Reading a nanobody interface with plant SSRP1

The target is a flowering-plant protein annotated as containing the N-terminal PH domain of SSRP1/POB3, a subunit of the histone chaperone FACT. The site is a face of β-strands and the loops beside them. The binder is a 112-residue nanobody, and both chains are numbered sequentially. All structures and binding effects here are computational predictions, with no experimental measurement behind them.

Target sequence: MLCLVAMEIRGRKNPGQLKIFSGGILWKKQGGGKAVEVDKADIVGVTWMKVPKTNQLGVQIKDGLYYKFIGFRDQDVTSLTNYFQNTCGLTPAEKQLSVSGRNWGEVDLSGQ

Starting nanobody: EVQLVESGGGLVQAGGSLRLSCVASGIDISKSVLAWYRQPPGNERDWVATINGGTTAYADSVKGRFTVSRDNAKNTLYLQMNSLEPEDTATYYCWDLSGTIWGQGTLVTVSS

Structure prediction before any mutation:
Amino acid sequence: MLCLVAMEIRGRKNPGQLKIFSGGILWKKQGGGKAVEVDKADIVGVTWMKVPKTNQLGVQIKDGLYYKFIGFRDQDVTSLTNYFQNTCGLTPAEKQLSVSGRNWGEVDLSGQ
Amino acid sequence: EVQLVESGGGLVQAGGSLRLSCVASGIDISKSVLAWYRQPPGNERDWVATINGGTTAYADSVKGRFTVSRDNAKNTLYLQMNSLEPEDTATYYCWDLSGTIWGQGTLVTVSS
Repeated sequence: MLCLVAMEIRGRKNPGQLKIFSGGILWKKQGGGKAVEVDKADIVGVTWMKVPKTNQLGVQIKDGLYYKFIGFRDQDVTSLTNYFQNTCGLTPAEKQLSVSGRNWGEVDLSGQ
Repeated sequence: EVQLVESGGGLVQAGGSLRLSCVASGIDISKSVLAWYRQPPGNERDWVATINGGTTAYADSVKGRFTVSRDNAKNTLYLQMNSLEPEDTATYYCWDLSGTIWGQGTLVTVSS
């Protein structure tokens, strides 16, 4: 399964592609130069955030790393939720952005 | 508005036990992915444990000694800490994965 989604790094969107395997997930930056690969065994928490026009995926990794992916369609939510449930044993939390306008899921887990 | 309030920290001798509590308001913890982090003096925040649905995960340094749990009726997250070591000395924080809100933390000091 392949999704055209951005990864958010310190508040900036980096367009790319997310690919799902039986062994985990791989994100590659559009145009090359950066890739993030996550072993399914390292995933410890997953959340969806519904925002205007799109869905955001938050993925927490062992050792406190956190990746935020942006631009999922509603049908992607269904497919990826099935993946996390069936492959990682994790049911994603599902949240919706509050009317106060704050974005959920943007957090520096390292304390940086 | 979301608030997380940690408590239960204190001074304890090595080998001792403490139970930390995190009382949440403004979120339903039964529908949330929650984690404990700690910040040792002069160091960065480190991931301790995550509870996602019925699935728990722990940092290698605390496996077998710490247990994360929750009481949905009290909207409270717990961290049971056993066999404490001086290296566990830190301010402990709870955190909701989909949000940006941290509590004030509760200080745990483990003396040798």

Each variant is built on and compared with the baseline, the best design so far. Substitutions are always in the binder.

Q: In CDR3, Gly99 grazes target Trp104 and Gly105, while Thr100 grazes target Asn103, Glu106 and Val107. What does G99R+T100V do?

A: Predicted binding is much weaker, and no reliable complex emerges. The loop may lack room for arginine or miss the threonine hydroxyl, but the two effects cannot be separated.

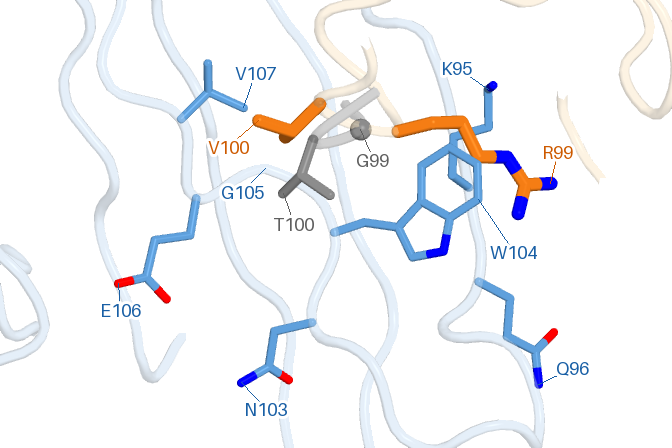
G99R+T100V overlaid on the baseline pose near target Asn103 to Val107, with old side chains gray, new ones orange and target residues blue. Only one of the repeated predictions is pictured each time, with dashes for its possible hydrogen bonds; only those that persist from model to model count as bonds in the text.

Q: What happens when that lightly engaged Thr100 changes alone, in T100W?

A: The modelled interface deteriorates. Trp100 does pack against target Tyr66, but the large ring perhaps costs more to accommodate than this contact repays.

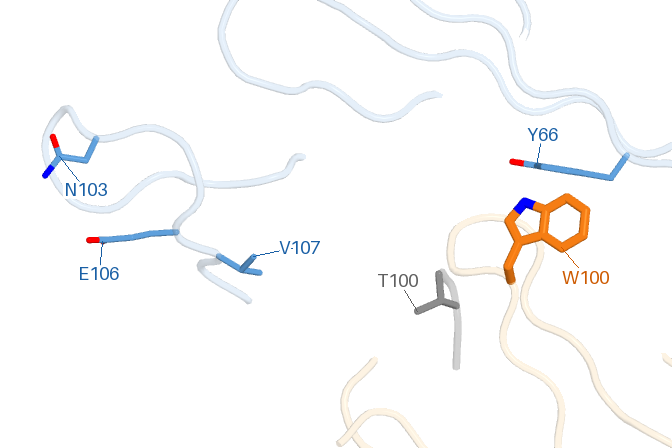
T100W with target Tyr66, Asn103, Glu106 and Val107.

Q: Asn52 in CDR2 rests against target Gly45 and Leu90 and hydrogen-bonds to the backbone of target Val46 and Thr91. How does N52T fare?

A: It is predicted to be strongly deleterious, leaving the binding mode uncertain. Asparagine's amide can both donate and accept hydrogen bonds, and a shorter threonine probably cannot reach both backbone partners.

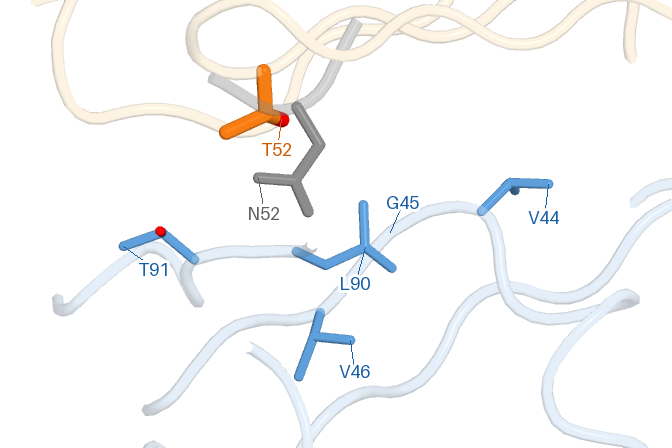
N52T on the baseline pose, with target Gly45, Val46, Leu90 and Thr91.

Q: Asp96 in CDR3 forms a salt bridge with target Lys95. What follows from D96S?

A: Predicted binding is far weaker, with no dependable placement of the nanobody. Serine is uncharged, so this baseline plausibly relies on the bridge, although aspartate may also shape the loop.

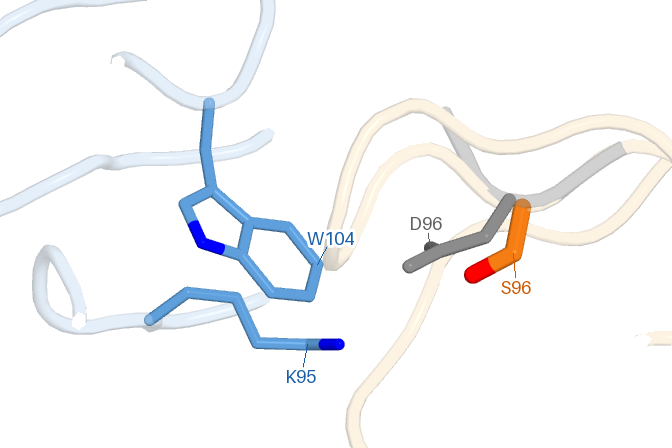
D96S on the baseline pose, with target Lys95 and Trp104.

Q: N52D+D96T alters both the backbone-binding Asn52 and the salt-bridging Asp96. What is the effect?

A: The pair is predicted to impair binding severely, and the complex is poorly defined. Aspartate lacks asparagine's hydrogen-bond donor and threonine lacks a charge, so either could be responsible.

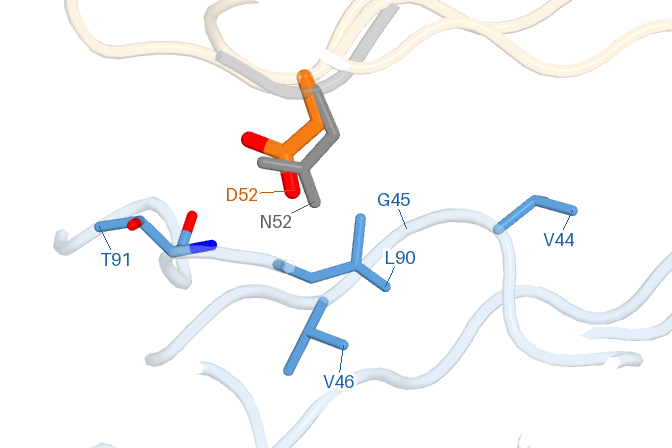
N52D on the baseline pose, with target Val44 to Val46, Leu90 and Thr91.

Q: What if N52Y puts an aromatic ring where Asn52 meets the backbone of target Val46 and Thr91?

A: The modelled interface deteriorates sharply, and no convincing arrangement is found. Tyrosine removes the amide and is probably too large to sit so close to the target's main chain.

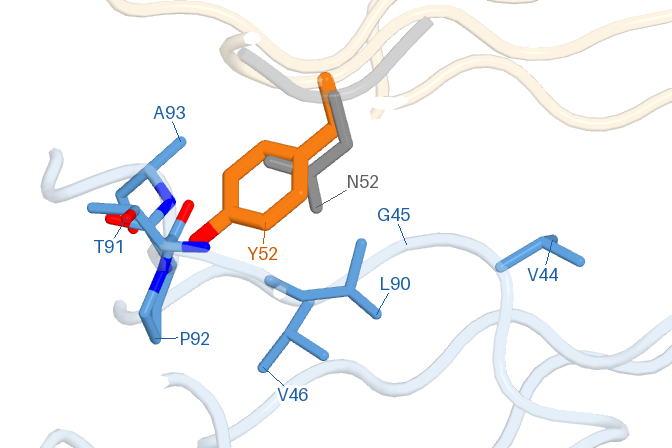
N52Y on the baseline pose, with target Val44 to Val46 and Leu90 to Ala93.

Q: Val33 in CDR1 brushes target Gly45, Val46 and Ala93. Leu97 in CDR3 lies against target Gly45, Val46, Thr47 and Gln60. How does V33W+L97S compare?

A: Predicted binding is much weaker, without a trustworthy complex. Tryptophan may crowd the strand, while serine gives up most of leucine's nonpolar surface. Their shares are unknown.

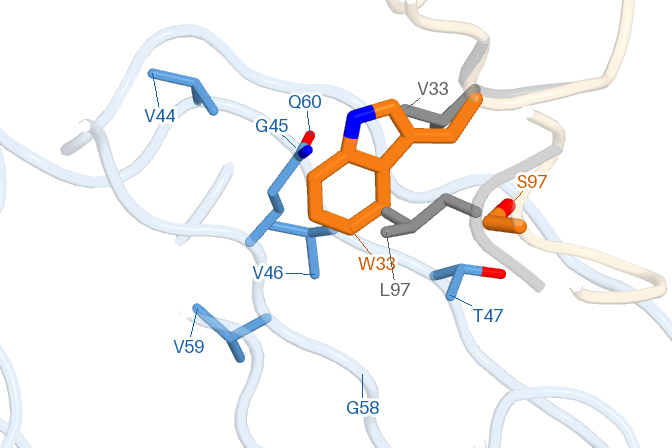
V33W+L97S on the baseline pose, with target Val44 to Thr47 and Gly58 to Gln60.

Q: Lys31 in CDR1 only skims target Ala93 and Lys95, as Gly99 does target Trp104 and Gly105. What does K31T+G99L do?

A: Predicted binding is much stronger, and this variant becomes the baseline. Thr31 hydrogen-bonds to target Lys95, including through the backbone, and Leu99 packs against target Met49. Binder Ile27 and Asp28 also engage Lys95, by packing and a backbone hydrogen bond respectively, and binder Tyr37 bonds to the backbone of target Gly64. The Asp96 salt bridge is lost.

Removing a positive charge near Lys95 may let CDR1 settle there, while leucine adds nonpolar contact. Neither substitution can be credited alone.

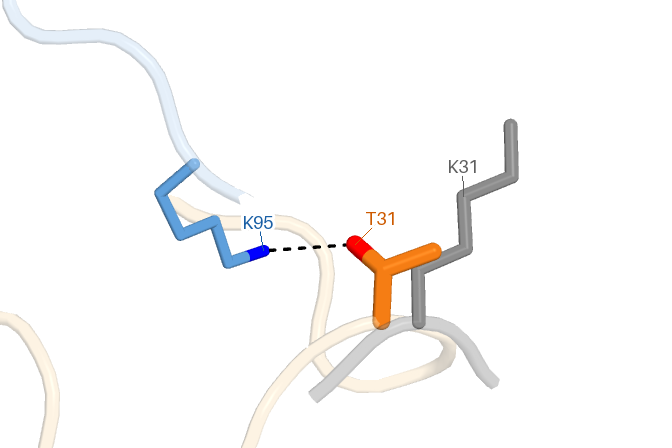
K31T beside target Lys95.

Q: Leu97 now covers target Gly45, Val46, Thr47, Gly58 and Gln60. What comes of L97Q?

A: It is predicted to be highly deleterious, and the nanobody has no clear position. Glutamine is similar in size but polar, which suggests that this patch favors a hydrophobic side chain.

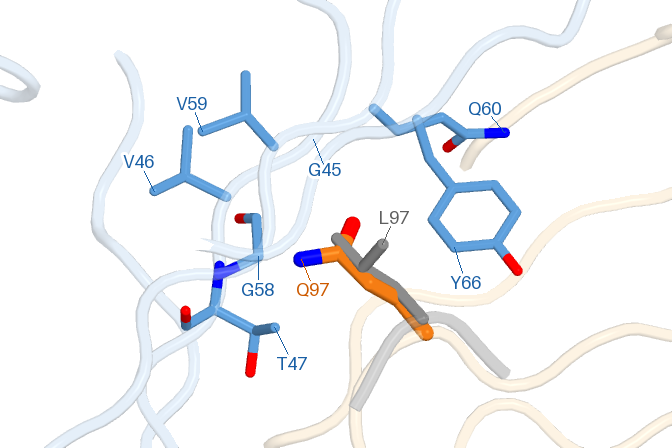
L97Q on the baseline pose, with target Gly45 to Thr47, Gln60 and Tyr66.

Q: Asn52 still contacts target Gly45, Val46, Leu90 and Thr91. How does N52V fare in this baseline?

A: Predicted binding is again far weaker, with no reliable docking. Valine's side chain cannot hydrogen-bond. Together with the threonine and tyrosine variants, this points to a need for the amide's particular geometry.

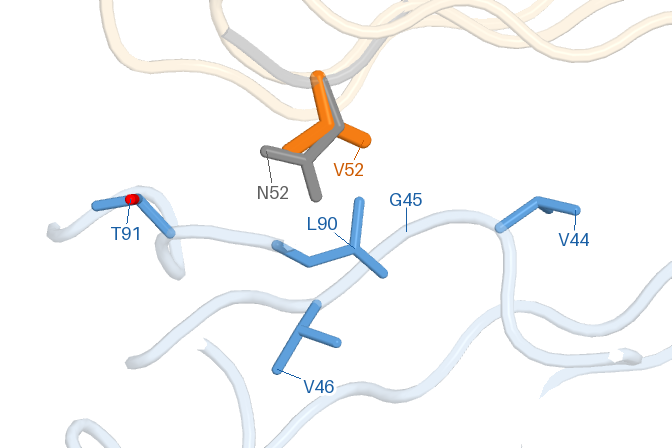
N52V on the baseline pose, with target Gly45, Val46, Leu90 and Thr91.

Q: Thr50 in CDR2 packs against target Val44 and Gln60 and hydrogen-bonds to the latter. Trp95 in CDR3 leans on target Gln60 and Tyr66. What does T50N+W95Y do?

A: The modelled interface deteriorates greatly, leaving no credible complex. Both substitutions reshape the surroundings of Gln60, and this variant cannot show which matters more.

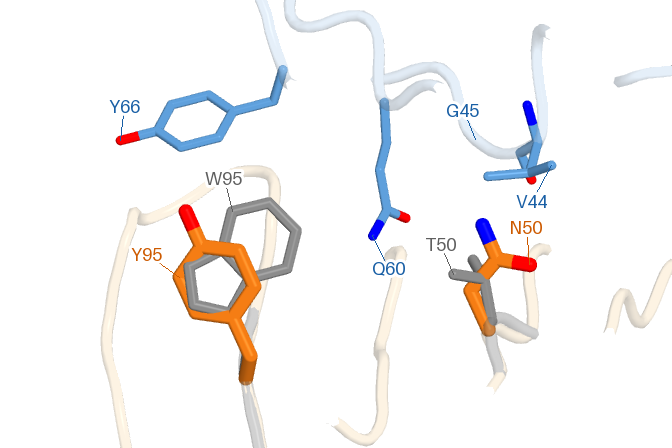
T50N+W95Y on the baseline pose, with target Val44, Gln60 and Tyr66.

Q: Thr31 hydrogen-bonds to target Lys95. What is the effect of T31Y?

A: It is predicted to impair binding. Tyr31 merely brushes target Ala93, Glu94 and Lys95, and its hydrogen bonds are gone. Binder Ile27 and Leu97 lose packing on target Lys95 and Gly58 respectively, though binder Ser98 gains some on target Thr47. A small polar residue seems to suit this position better.

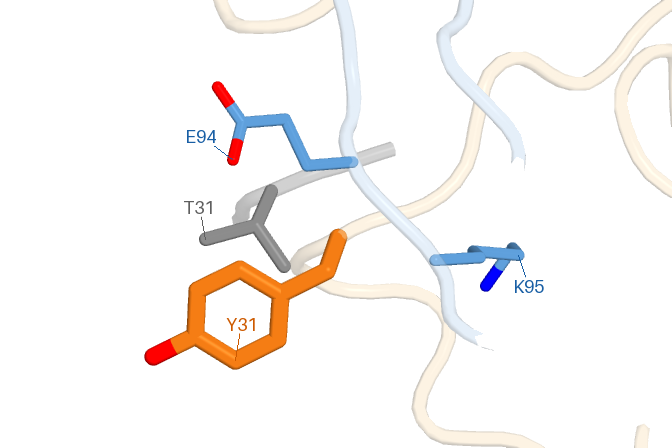
T31Y with target Glu94 and Lys95.

Q: Ser98 in CDR3 hydrogen-bonds to target Thr47. What happens with S98T?

A: Predicted binding is much weaker. Thr98 keeps the bond and packs against target Thr47, Met49 and Lys95, but Lys95 loses its contact with binder Ile27 and its backbone hydrogen bond with binder Thr31. The added methyl group may disturb how CDR1 holds the lysine.

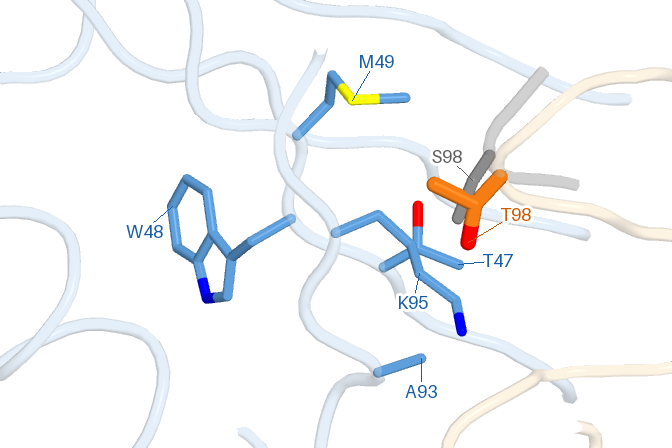
S98T with target Thr47, Met49 and Lys95.

Q: And what happens when S98A changes the same partner of target Thr47?

A: The modelled interface improves, and S98A joins the baseline. Ala98 packs against Thr47, although the hydrogen bond and binder Ile27's contact with target Lys95 disappear. A snug fit seems to count for more here than a hydroxyl, which is costly to strip of water.

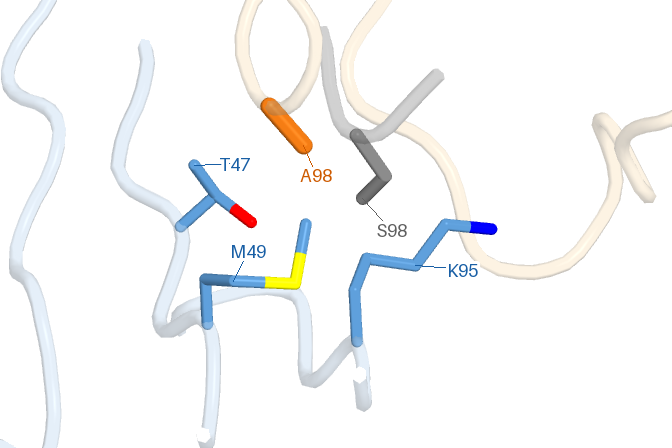
S98A with target Thr47, Met49 and Lys95.

Q: Thr31 bonds to target Lys95, and Ala35 in CDR1 is just within reach of target Gln60. How does T31Q+A35N compare?

A: The combination is predicted to be deleterious. Gln31 retains only the backbone hydrogen bond. Asn35 bonds to and packs against Gln60, but binder Thr50 loses its hold on that residue, and binder Trp47 leaves target Val44. The new amide may simply displace an existing partner, though either substitution could carry the cost.

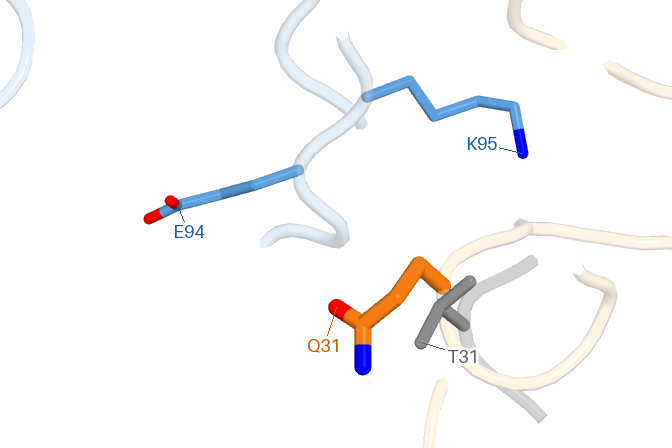
T31Q with target Glu94 and Lys95.

Q: Thr50 packs against target Val44 and Gln60 and bonds to the latter. What does T50N do alone?

A: Predicted binding is far weaker. Asn50 keeps the Val44 contact and the hydrogen bond, losing only the packing on Gln60. Threonine's branched shape may matter, but the contacts do not fully explain so large a drop.

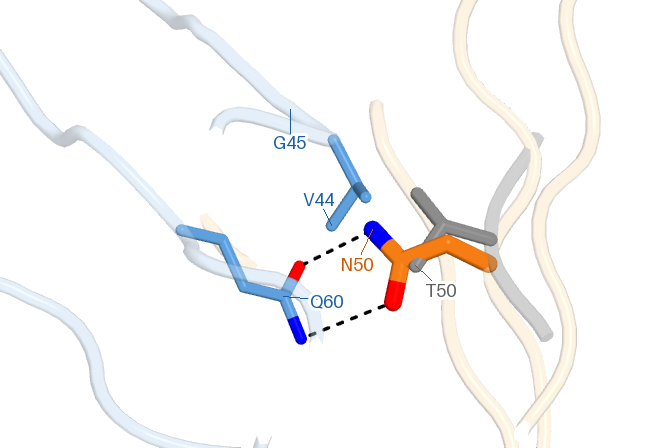
T50N with target Val44, Gly45 and Gln60.

Q: Leu97 spans target Gly45, Val46, Thr47, Gly58, Gln60 and Tyr66, and Thr100 now rests on Tyr66 too. What follows from L97F+T100D?

A: The modelled interface deteriorates markedly. Phe97 gains target Val59 but leaves Gly45 and Val46, while Asp100 trades Tyr66 for packing and a backbone hydrogen bond with target Arg102. Binder Asp28 and Thr31 lose hydrogen bonds to target Lys95, as does binder Tyr37 to target Gly64. These scattered losses suggest that one or both substitutions shift the nanobody.

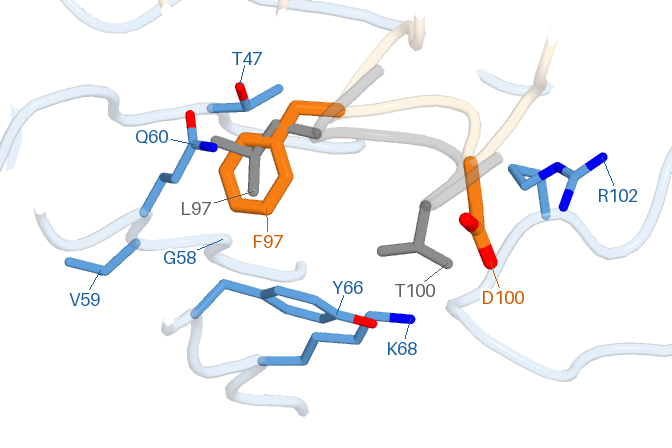
L97F+T100D with target Thr47, Gly58 to Gln60, Tyr66 and Arg102.

Q: Val33 lightly touches target Gly45, Val46, Thr47, Gln60 and Ala93, and Thr100 lies against target Tyr66. How does V33I+T100D fare?

A: It is predicted to impair binding greatly, and no well-defined complex forms. Isoleucine may overfill a tight space, or aspartate may suit the aromatic ring poorly. Neither is tested alone.

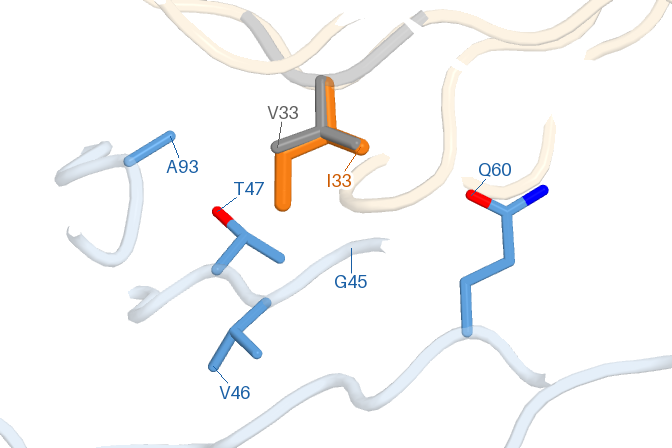
V33I on the baseline pose, with target Gly45 to Thr47, Gln60 and Ala93.

Q: Ala98 sits against target Thr47, and Leu99 now only grazes target Met49. What does A98Y+L99V do?

A: Predicted binding is much weaker, with the nanobody's placement uncertain. Tyrosine plausibly crowds a position where even threonine fared poorly, though the shorter valine may contribute.

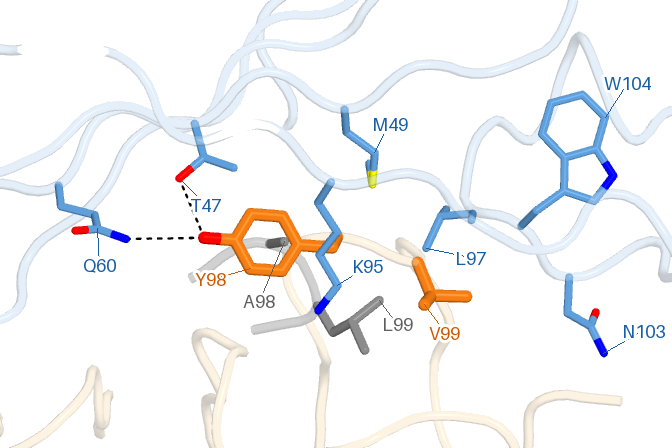
A98Y+L99V with target Thr47, Met49, Lys95 and Trp104.

The best design overall carries K31T+S98A+G99L. Its predicted binding is much stronger than that of the starting nanobody, and its interface is modelled with confidence.

Final nanobody: EVQLVESGGGLVQAGGSLRLSCVASGIDISTSVLAWYRQPPGNERDWVATINGGTTAYADSVKGRFTVSRDNAKNTLYLQMNSLEPEDTATYYCWDLALTIWGQGTLVTVSS

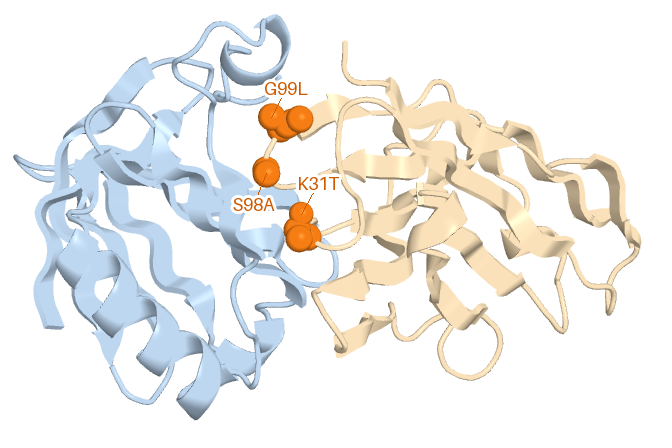
The final complex, with the target pale blue, the binder pale orange and side chains that differ from the start as orange spheres.

On this target, the predictions favor a close fit to the strands with polar anchors alongside. Binder position 97 suits leucine, spread across target Gly45 to Thr47, Gly58, Gln60 and Tyr66, and position 98 suits a small alanine against Thr47. Position 52 calls for asparagine to meet the backbone of target Val46 and Thr91, and position 50 for threonine against target Val44 and Gln60. Target Lys95 is held by binder Asp28, Ser32 and a small polar Thr31, which is favored in combination with Leu99. Binder Tyr37, Trp47, Trp95 and Thr100 support the interface, and binder Asp60 forms a salt bridge with target Lys62.

The predictions argue against replacing Asn52 or Thr50, putting a polar residue at 97, or adding bulk at 31, 98 or 100. New local contacts do not ensure stronger predicted binding, especially when hydrogen bonds to target Lys95 or Gln60 are lost in exchange.